# Fitting a minibinder to a phosphatase active site

The active site of a bacterial protein-tyrosine-phosphatase poses a mixed chemical problem. Its phosphate-binding pocket lies among both aromatic and charged side chains, so a binder must cover nonpolar surface while replacing the water that polar groups lose. Here an 89-residue minibinder was varied against that site. All structures and binding effects described were computed, not measured.

Target: MVKKILFVCLGNICRSPAAEGIFNHKIKERDLEKFFVVDSAGTGSWHVGNLPDKRMRATALSRGIELTSRSRQIEENDLYEFDQILVMDKDNLDAVKSLTKDQNNPVNSKIKLILSYSKNFQLDEVPDPYYGGQNGFDKVIDLLDDAMDGLIDSLTN

Starting binder: SELVEVLKEFIEAHAEFKKSLIEGFDEKAKERFVEWAKKILAELGKGGEADPAETAQQLDRLARRVLLKVFKKHPELSELEQEVGKGWV

The two are predicted to dock like this:
């Protein structure tokens, strides 16, 4: 049985590609690749087709993680195709939930803030790295790395 | 039109504010951005006023939410939306 996981941020060039890359890195280390399908998407369309942000790619690579995804915009069908949808912030959450016409649609229970799986940080949202200089990209990866351990543990208990 | 002129000034102030966050703090750029964010909210009739105590990042998110609503209502502004959206990651 394969679990399908989707990571979502605004542009799909910083936070959600990093989450996808970190997830793939960790499941490879744990020999769990055959149990998961992972992807990422953005709530906006402005970067569709582009590789992740150069700074995010460089920062992830310094941690041994190569980011090769191409930006795509999330579609309503993604809510039915994926088993879990992990968003970076509350704006992402609202945007994804709005993809259905009925806010009480049961598929909306699949949508969660990724930092709800955080073990060691007390932040609700993954910040936009653009405003933090180089430290902003490192912080995003640190937050996602921690939460990803919690997420994978919850999926494999 | 008046909406387009206000949006253009807002986008310029937003870009200068973002640049100041990367290259070094510029209090005047922040103040100009906050002023235009409040003006945009007033022009669009939104009750959600910018709180003076909000952080620069909170104001940036507010500005983005406002612009996204404007672009949904005004698809004729798609070239401007694409230009602005390049700065959203």
């Amino acid at each position: 049985m394969v679990k399908k996981i989707l990571f979502v941020c605004l542009g799909n060039i910083c936070r959600s590609p990093a989450a996808e890359g970190i997830f793939n890195h960790k499941i490879k280390e744990r020999d769990l690749e055959k149990f998961f399908v992972v992807d990422s998407a953005g709530t906006g369309s402005w970067h569709v087709g582009n590789l992740p942000d150069k700074r995010m790619r460089a920062t992830a690579l310094s941690r041994g993680i190569e980011l090769t995804s191409r930006s795509r915009q999330i579609e309503e069908n993604d809510l039915y195709e994926f088993d879990q949808i992990l968003v970076m912030d509350k704006d992402n959450l609202d945007a994804v939930k709005s993809l259905t016409k009925d806010q009480n649609n049961p598929v909306n229970s699949k949508i969660k803030l990724i930092l709800s799986y955080s073990k060691n940080f007390q932040l609700d949202e993954v910040p936009d790295p653009y405003y933090g200089g180089q430290n902003g990209f490192d912080k995003v990866i640190d937050l996602l790395d921690d939460a990803m351990d919690g997420l994978i543990d919850s999926l494999t208990n | 039109s008046e909406l387009v002129e206000v949006l253009k000034e807002f986008i310029e102030a937003h870009a200068e504010f973002k640049k100041s966050l990367i290259e070094g703090f510029d209090e005047k750029a922040k103040e100009r951005f906050v002023e235009w964010a409040k003006k945009i909210l007033a022009e669009l009739g939104k009750g959600g006023e910018a709180d003076p105590a909000e952080t620069a990042q909170q104001l940036d998110r507010l500005a983005r939410r406002v612009l996204l609503k404007v672009f949904k209502k005004h698809p004729e502004l798609s070239e401007l939306e694409q230009e602005v959206g390049k700065g959203w990651v």

Each variant was built from and compared with the reference, the best design up to that point. Mutations were carried forward only when predicted binding improved. Residues belong to the binder unless identified as the target's.

## The tyrosine rim and nearby acids

The first variant combined A15R and K18R in helix 1 with G87Y in helix 4. Lys18 had rested against target Tyr130, while Ala15 and Gly87 had no lasting contacts. Given these mutations, the variant was expected to far surpass the starting design in binding, and it became the reference. Arg18 formed a salt bridge with target Asp128, whereas Arg15 and Tyr87 found no steady partner. Arginine's long reach and broad charged group may explain the gain, although no mutation was tested alone.

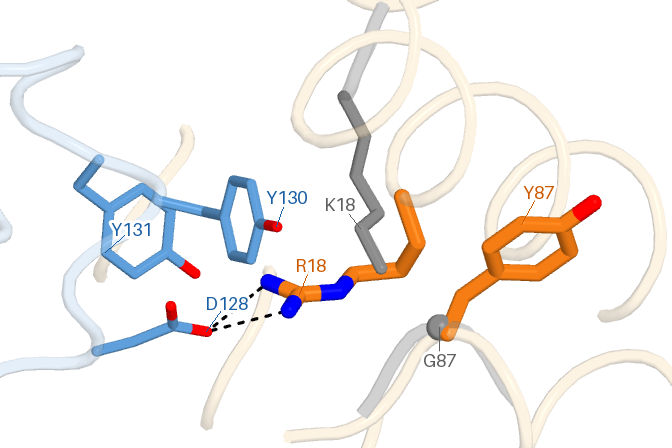
K18R and G87Y beside target Asp128, Tyr130 and Tyr131, with old side chains gray, new ones orange and target residues blue. In every panel, a dashed line is a polar contact in that particular model; the discussion ignores those that don't recur across predictions.

Next came L21I in helix 1 with Q57G and R61S in helix 3. Leu21 and Gln57 had touched target Tyr131, and Arg61 had paired with target Asp91 and Glu125. This mutant was predicted to bind much less avidly than the reference. Ile21 and Gly57 missed target Tyr131, and Asp60 lost its hydrogen bond to it, although Arg18 now touched the ring. Ser61 offered only a hydrogen bond to target Asp91. Lost charge pairing and thinner packing probably both mattered.

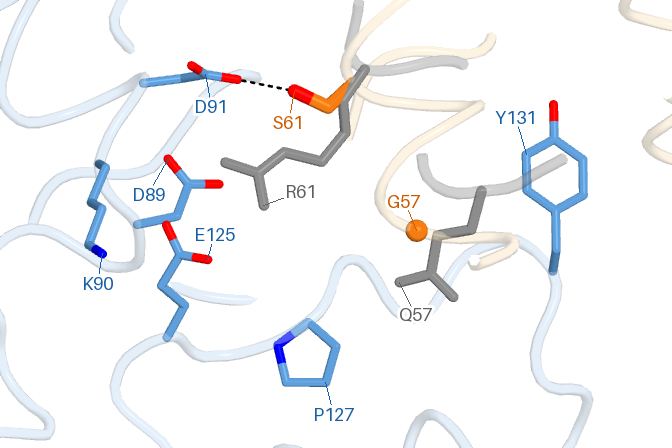
R61S and Q57G near target Asp91, Glu125 and Tyr131.

## The pocket and the neighbouring tryptophan

E81L and V89T altered helix 4 and the tail. Glu81 had hydrogen-bonded to target Trp46. Val89 had nestled against target Ile13, Cys14 and Tyr130, with a backbone hydrogen bond to target Gly11. Introduced into the reference, the pair produced a large loss in predicted binding. Leu81 still touched the tryptophan. Thr89 left the tyrosine and hydrogen-bonded to target Asp128, which lost its salt bridge to Arg18. The new hydroxyl may have competed for that acid.

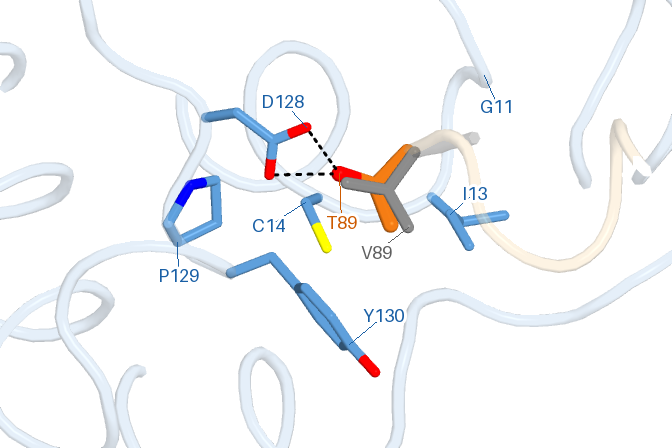
V89T among target Gly11, Ile13, Cys14, Asp128 and Tyr130.

L21Y and W88L replaced the leucine beside target Tyr131 and the tail tryptophan lying against target Leu10 and Trp46. Against the reference, this variant lost heavily on computed affinity. Tyr21 reached both target Tyr130 and Tyr131, but Leu88 no longer met target Leu10. Leucine may have been too small at its position, or tyrosine too bulky at the other.

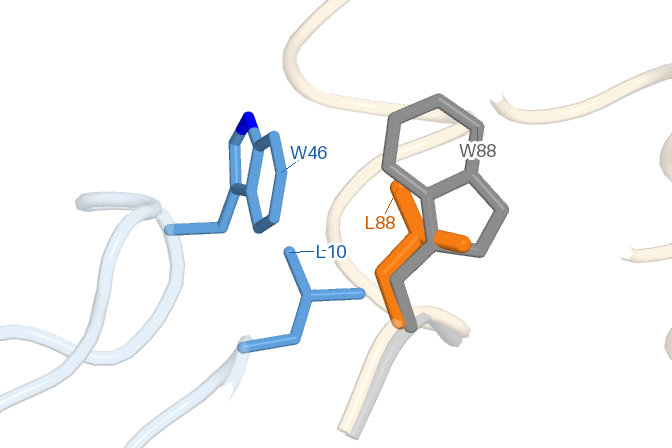
W88L beside target Leu10 and Trp46.

R65Y, Q82M and W88I changed the same tail tryptophan along with Arg65, a helix 3 salt-bridge partner of target Asp91, and Gln82, which grazed target Trp46. The set greatly underperformed the reference in predicted binding. The binder could not be placed reliably, so no new contacts were available to explain the loss.

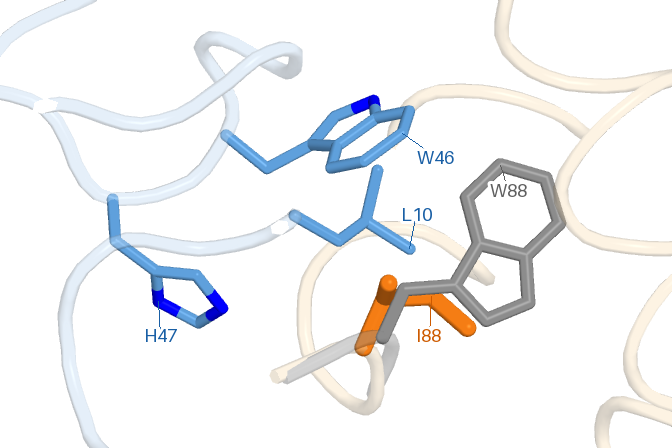
W88I with target Leu10, Trp46 and His47.

Q57I and G85F replaced the glutamine against target Tyr131 and a helix 4 glycine skimming target Trp46 and His47. Once they were made, the modelled interaction was severely undermined. No dependable binding geometry emerged. A phenyl ring may have crowded the close approach that glycine allowed.

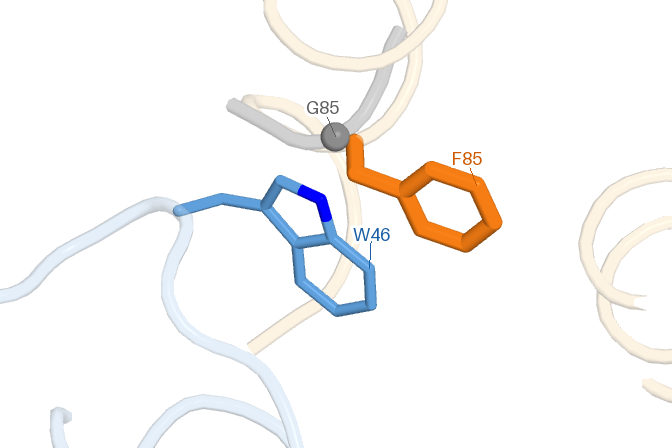
G85F beside target Trp46.

D60L, Q82V and V89A changed the helix 3 aspartate hydrogen-bonded to target Tyr131, the glutamine near target Trp46 and the valine in the pocket. Given these mutations, binding was expected to fall far short of the reference. Ala89 retained the pocket contacts, but Leu60 could not supply the hydrogen bond, and the binder shifted. Arg18 parted from target Asp128, Leu21 and Ile22 left the target's tyrosines, and Arg64 approached the like charge of target Arg15. Asp60 may therefore have helped orient the binder.

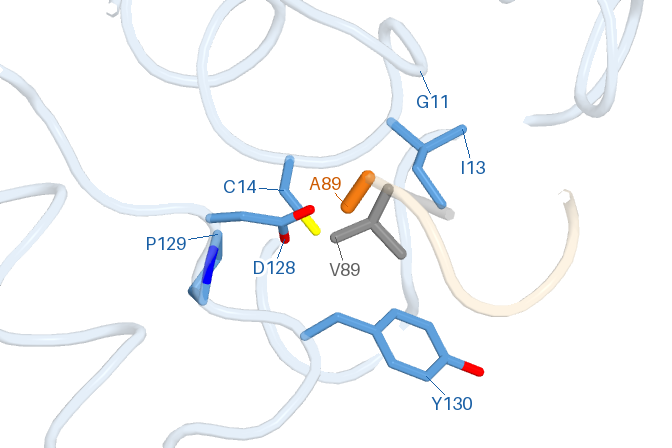
V89A among target Gly11, Ile13, Cys14, Asp128 and Tyr130.

Q57I, Q82I and V89M altered the contacts with target Tyr131, target Trp46 and the pocket, respectively. The mutant was predicted to bind less avidly than the reference. Ile57 stayed on the tyrosine, Ile82 lost touch with the target, and Met89 gave up target Cys14. New contacts from Phe25 apparently did not compensate. Methionine may have fitted the pocket less neatly than compact valine.

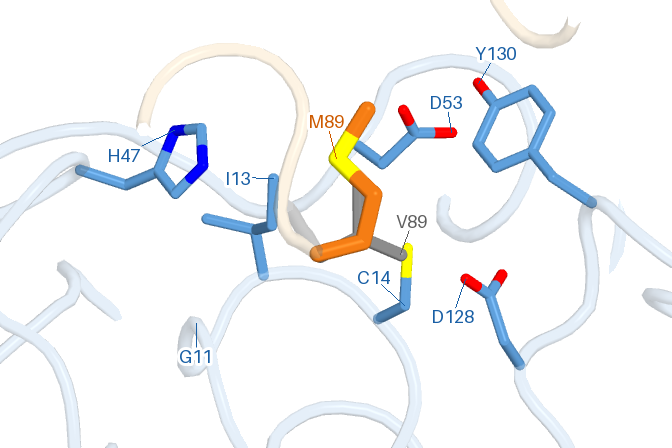
V89M near target Gly11, Ile13, Cys14 and Tyr130.

## The helices flanking the pocket

R18Y, R65P and E81F replaced the polar partners of target Asp128, Asp91 and Trp46, respectively. Introduced into the reference, they produced a steep loss in computed binding. The complex had no trustworthy arrangement. Removing both salt bridges and putting proline into a helix were plausible causes.

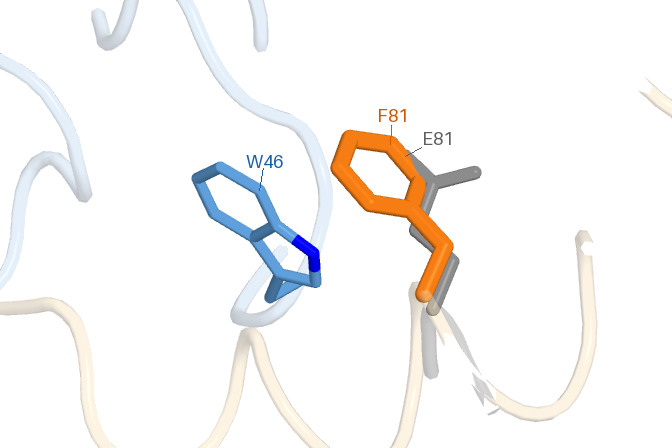
E81F beside target Trp46.

Q57F and G85T changed the glutamine on target Tyr131 and the glycine near target Trp46 and His47. The variant roughly tied with the reference on predicted affinity and was not carried forward. Phe57 lay against the tyrosine and Thr85 against the tryptophan. However, Glu81 lost its hydrogen bond, Trp88 left target Leu10, and Asp60 neared the like charge of target Asp128. Gains and losses may have cancelled.

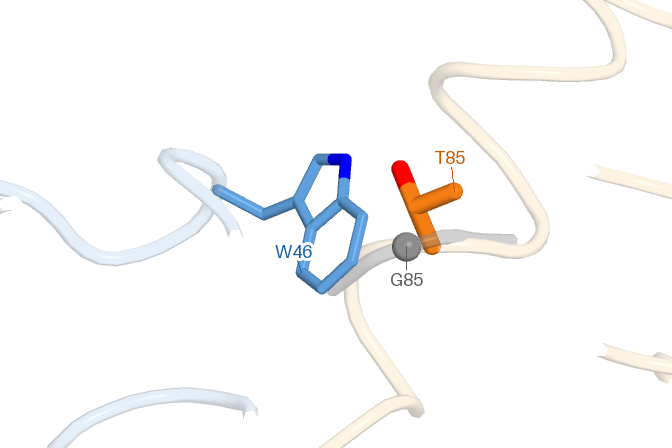
G85T beside target Trp46.

D60N and R65K altered the hydrogen-bond partner of target Tyr131 and a salt-bridge partner of target Asp91. In predicted binding, this pair underperformed the reference by a wide margin. Both polar interactions survived, although Lys65 lacked arginine's additional packing against the acid. So small a change in contacts did not explain so large a loss.

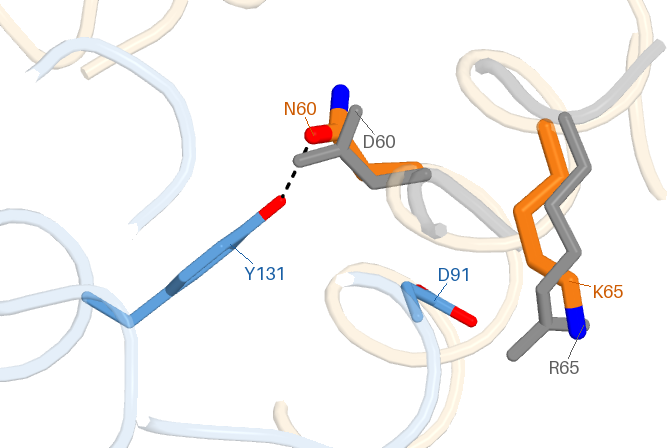
D60N and R65K with target Asp91 and Tyr131.

L21F and Q82F placed aromatic rings where leucine had touched target Tyr131 and glutamine had brushed target Trp46. Once they were made, the modelled interaction was weakened. Phe21 met both target tyrosines, and Phe82 settled against the tryptophan. These added contacts offered no explanation, but showed that more contact need not improve predicted binding.

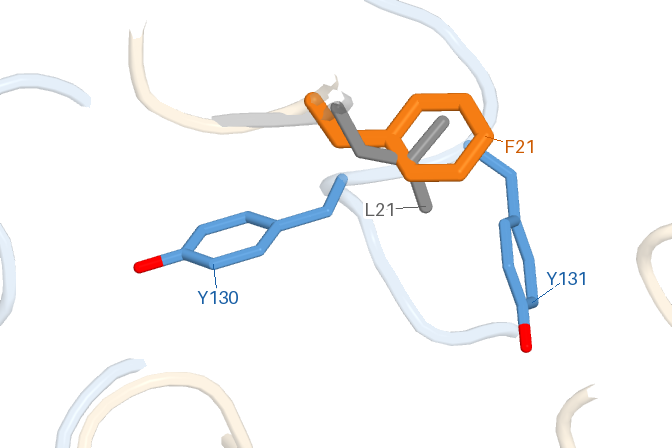
L21F beside target Tyr130 and Tyr131.

## The face of helix 1

R18E, Q57M and E81L replaced residues contacting target Asp128, Tyr131 and Trp46, respectively. Given this combination, the variant was expected to fall well short of the reference in binding, a large loss. Its position on the target remained uncertain. Glu18 would plausibly have repelled the acid that arginine attracted, though the other mutations may have contributed.

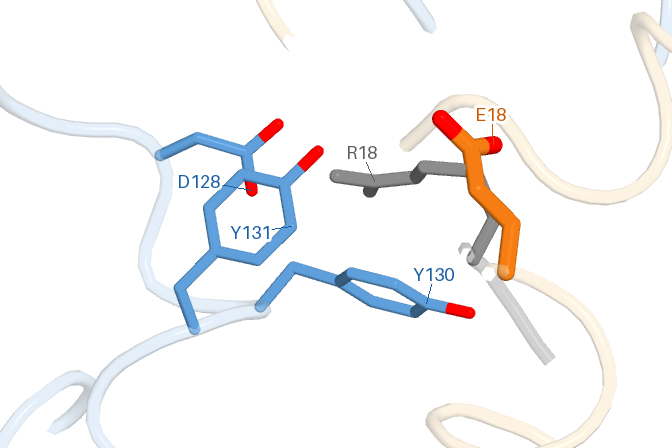
R18E near target Asp128, Tyr130 and Tyr131.

V4I, I22E and V89N changed a helix 1 valine with no lasting target contact, the isoleucine on target Tyr130 and the valine in the pocket. This mutant was predicted to bind less avidly than the reference. Glu22 gained a salt bridge to target Arg55 and a hydrogen bond to target Tyr130. Asn89 hydrogen-bonded to target Asp128 but left target Ile13 and Tyr130. The new polar bonds may not have repaid the cost of shedding water and giving up nonpolar packing.

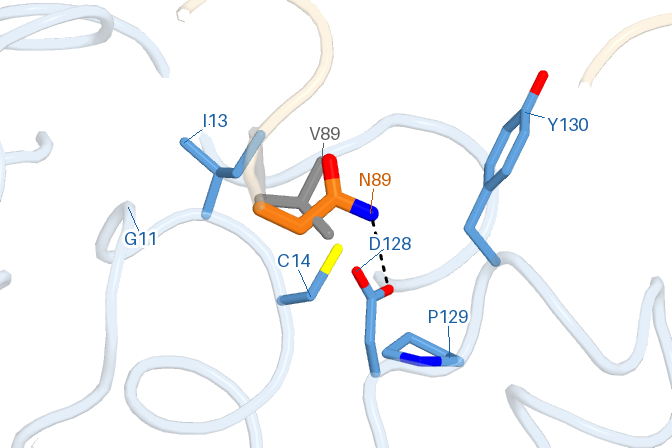
V89N among target Gly11, Ile13, Cys14, Asp128 and Tyr130.

K19E and L21M replaced a lysine without a steady target partner and the leucine on target Tyr131. Introduced into the reference, they produced a gain in predicted binding and were kept. Met21 spanned target Tyr130 and Tyr131, while Glu19 made no lasting contact. New packing also joined Phe17 to target Tyr131, Arg18 to target Tyr130 and Glu81 to target Trp46. Tyrosine and phenylalanine at position 21 had also reached both rings, so methionine's flexibility may have mattered more than its reach. An indirect effect of Glu19 could not be excluded.

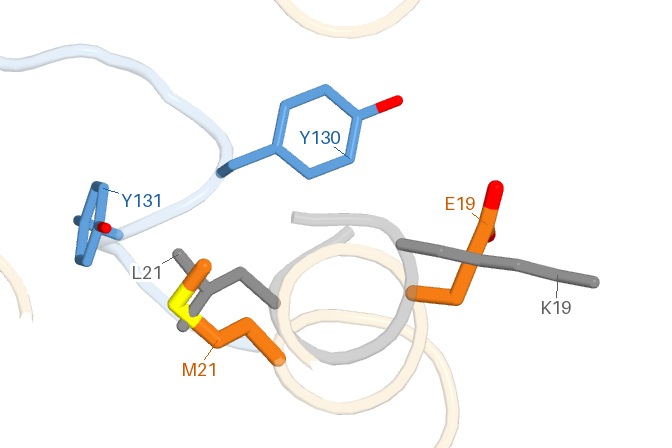
L21M and K19E with target Tyr130 and Tyr131, the old binder superimposed on the new pose.

## The interface as a whole

This last variant was the best overall. It carried A15R, K18R, K19E, L21M and G87Y, and its predicted binding was far better than that of the starting design.

Final binder: SELVEVLKEFIEAHREFRESMIEGFDEKAKERFVEWAKKILAELGKGGEADPAETAQQLDRLARRVLLKVFKKHPELSELEQEVGKYWV

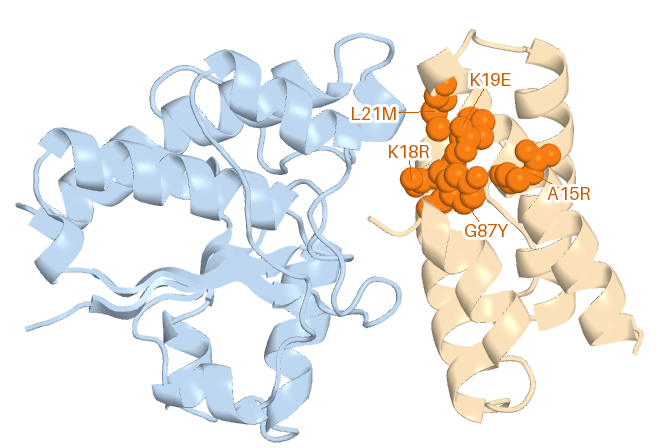
The final complex, with the target pale blue, the binder pale orange and side chains that differ from the start shown as orange spheres.

Because mutations always came in groups, preferences at single positions remained inferences. Around target Tyr130 and Tyr131, the predictions favored a largely nonpolar cover of Phe17, flexible Met21, Ile22 and Tyr87, with Asp60 supplying a hydrogen bond. They favored arginines opposite the acids: Arg18 for target Asp128, and Arg61, Arg64 and Arg65 around target Asp91, with Arg61 also reaching target Glu125. In the tail, they favored broad, aromatic Trp88 against target Leu10 and Trp46, and compact, nonpolar Val89 in the pocket.

The predictions argued against removing or reversing those positive charges, replacing Asp60, shrinking Trp88, putting a large ring at position 85, or changing the size or polarity of Val89.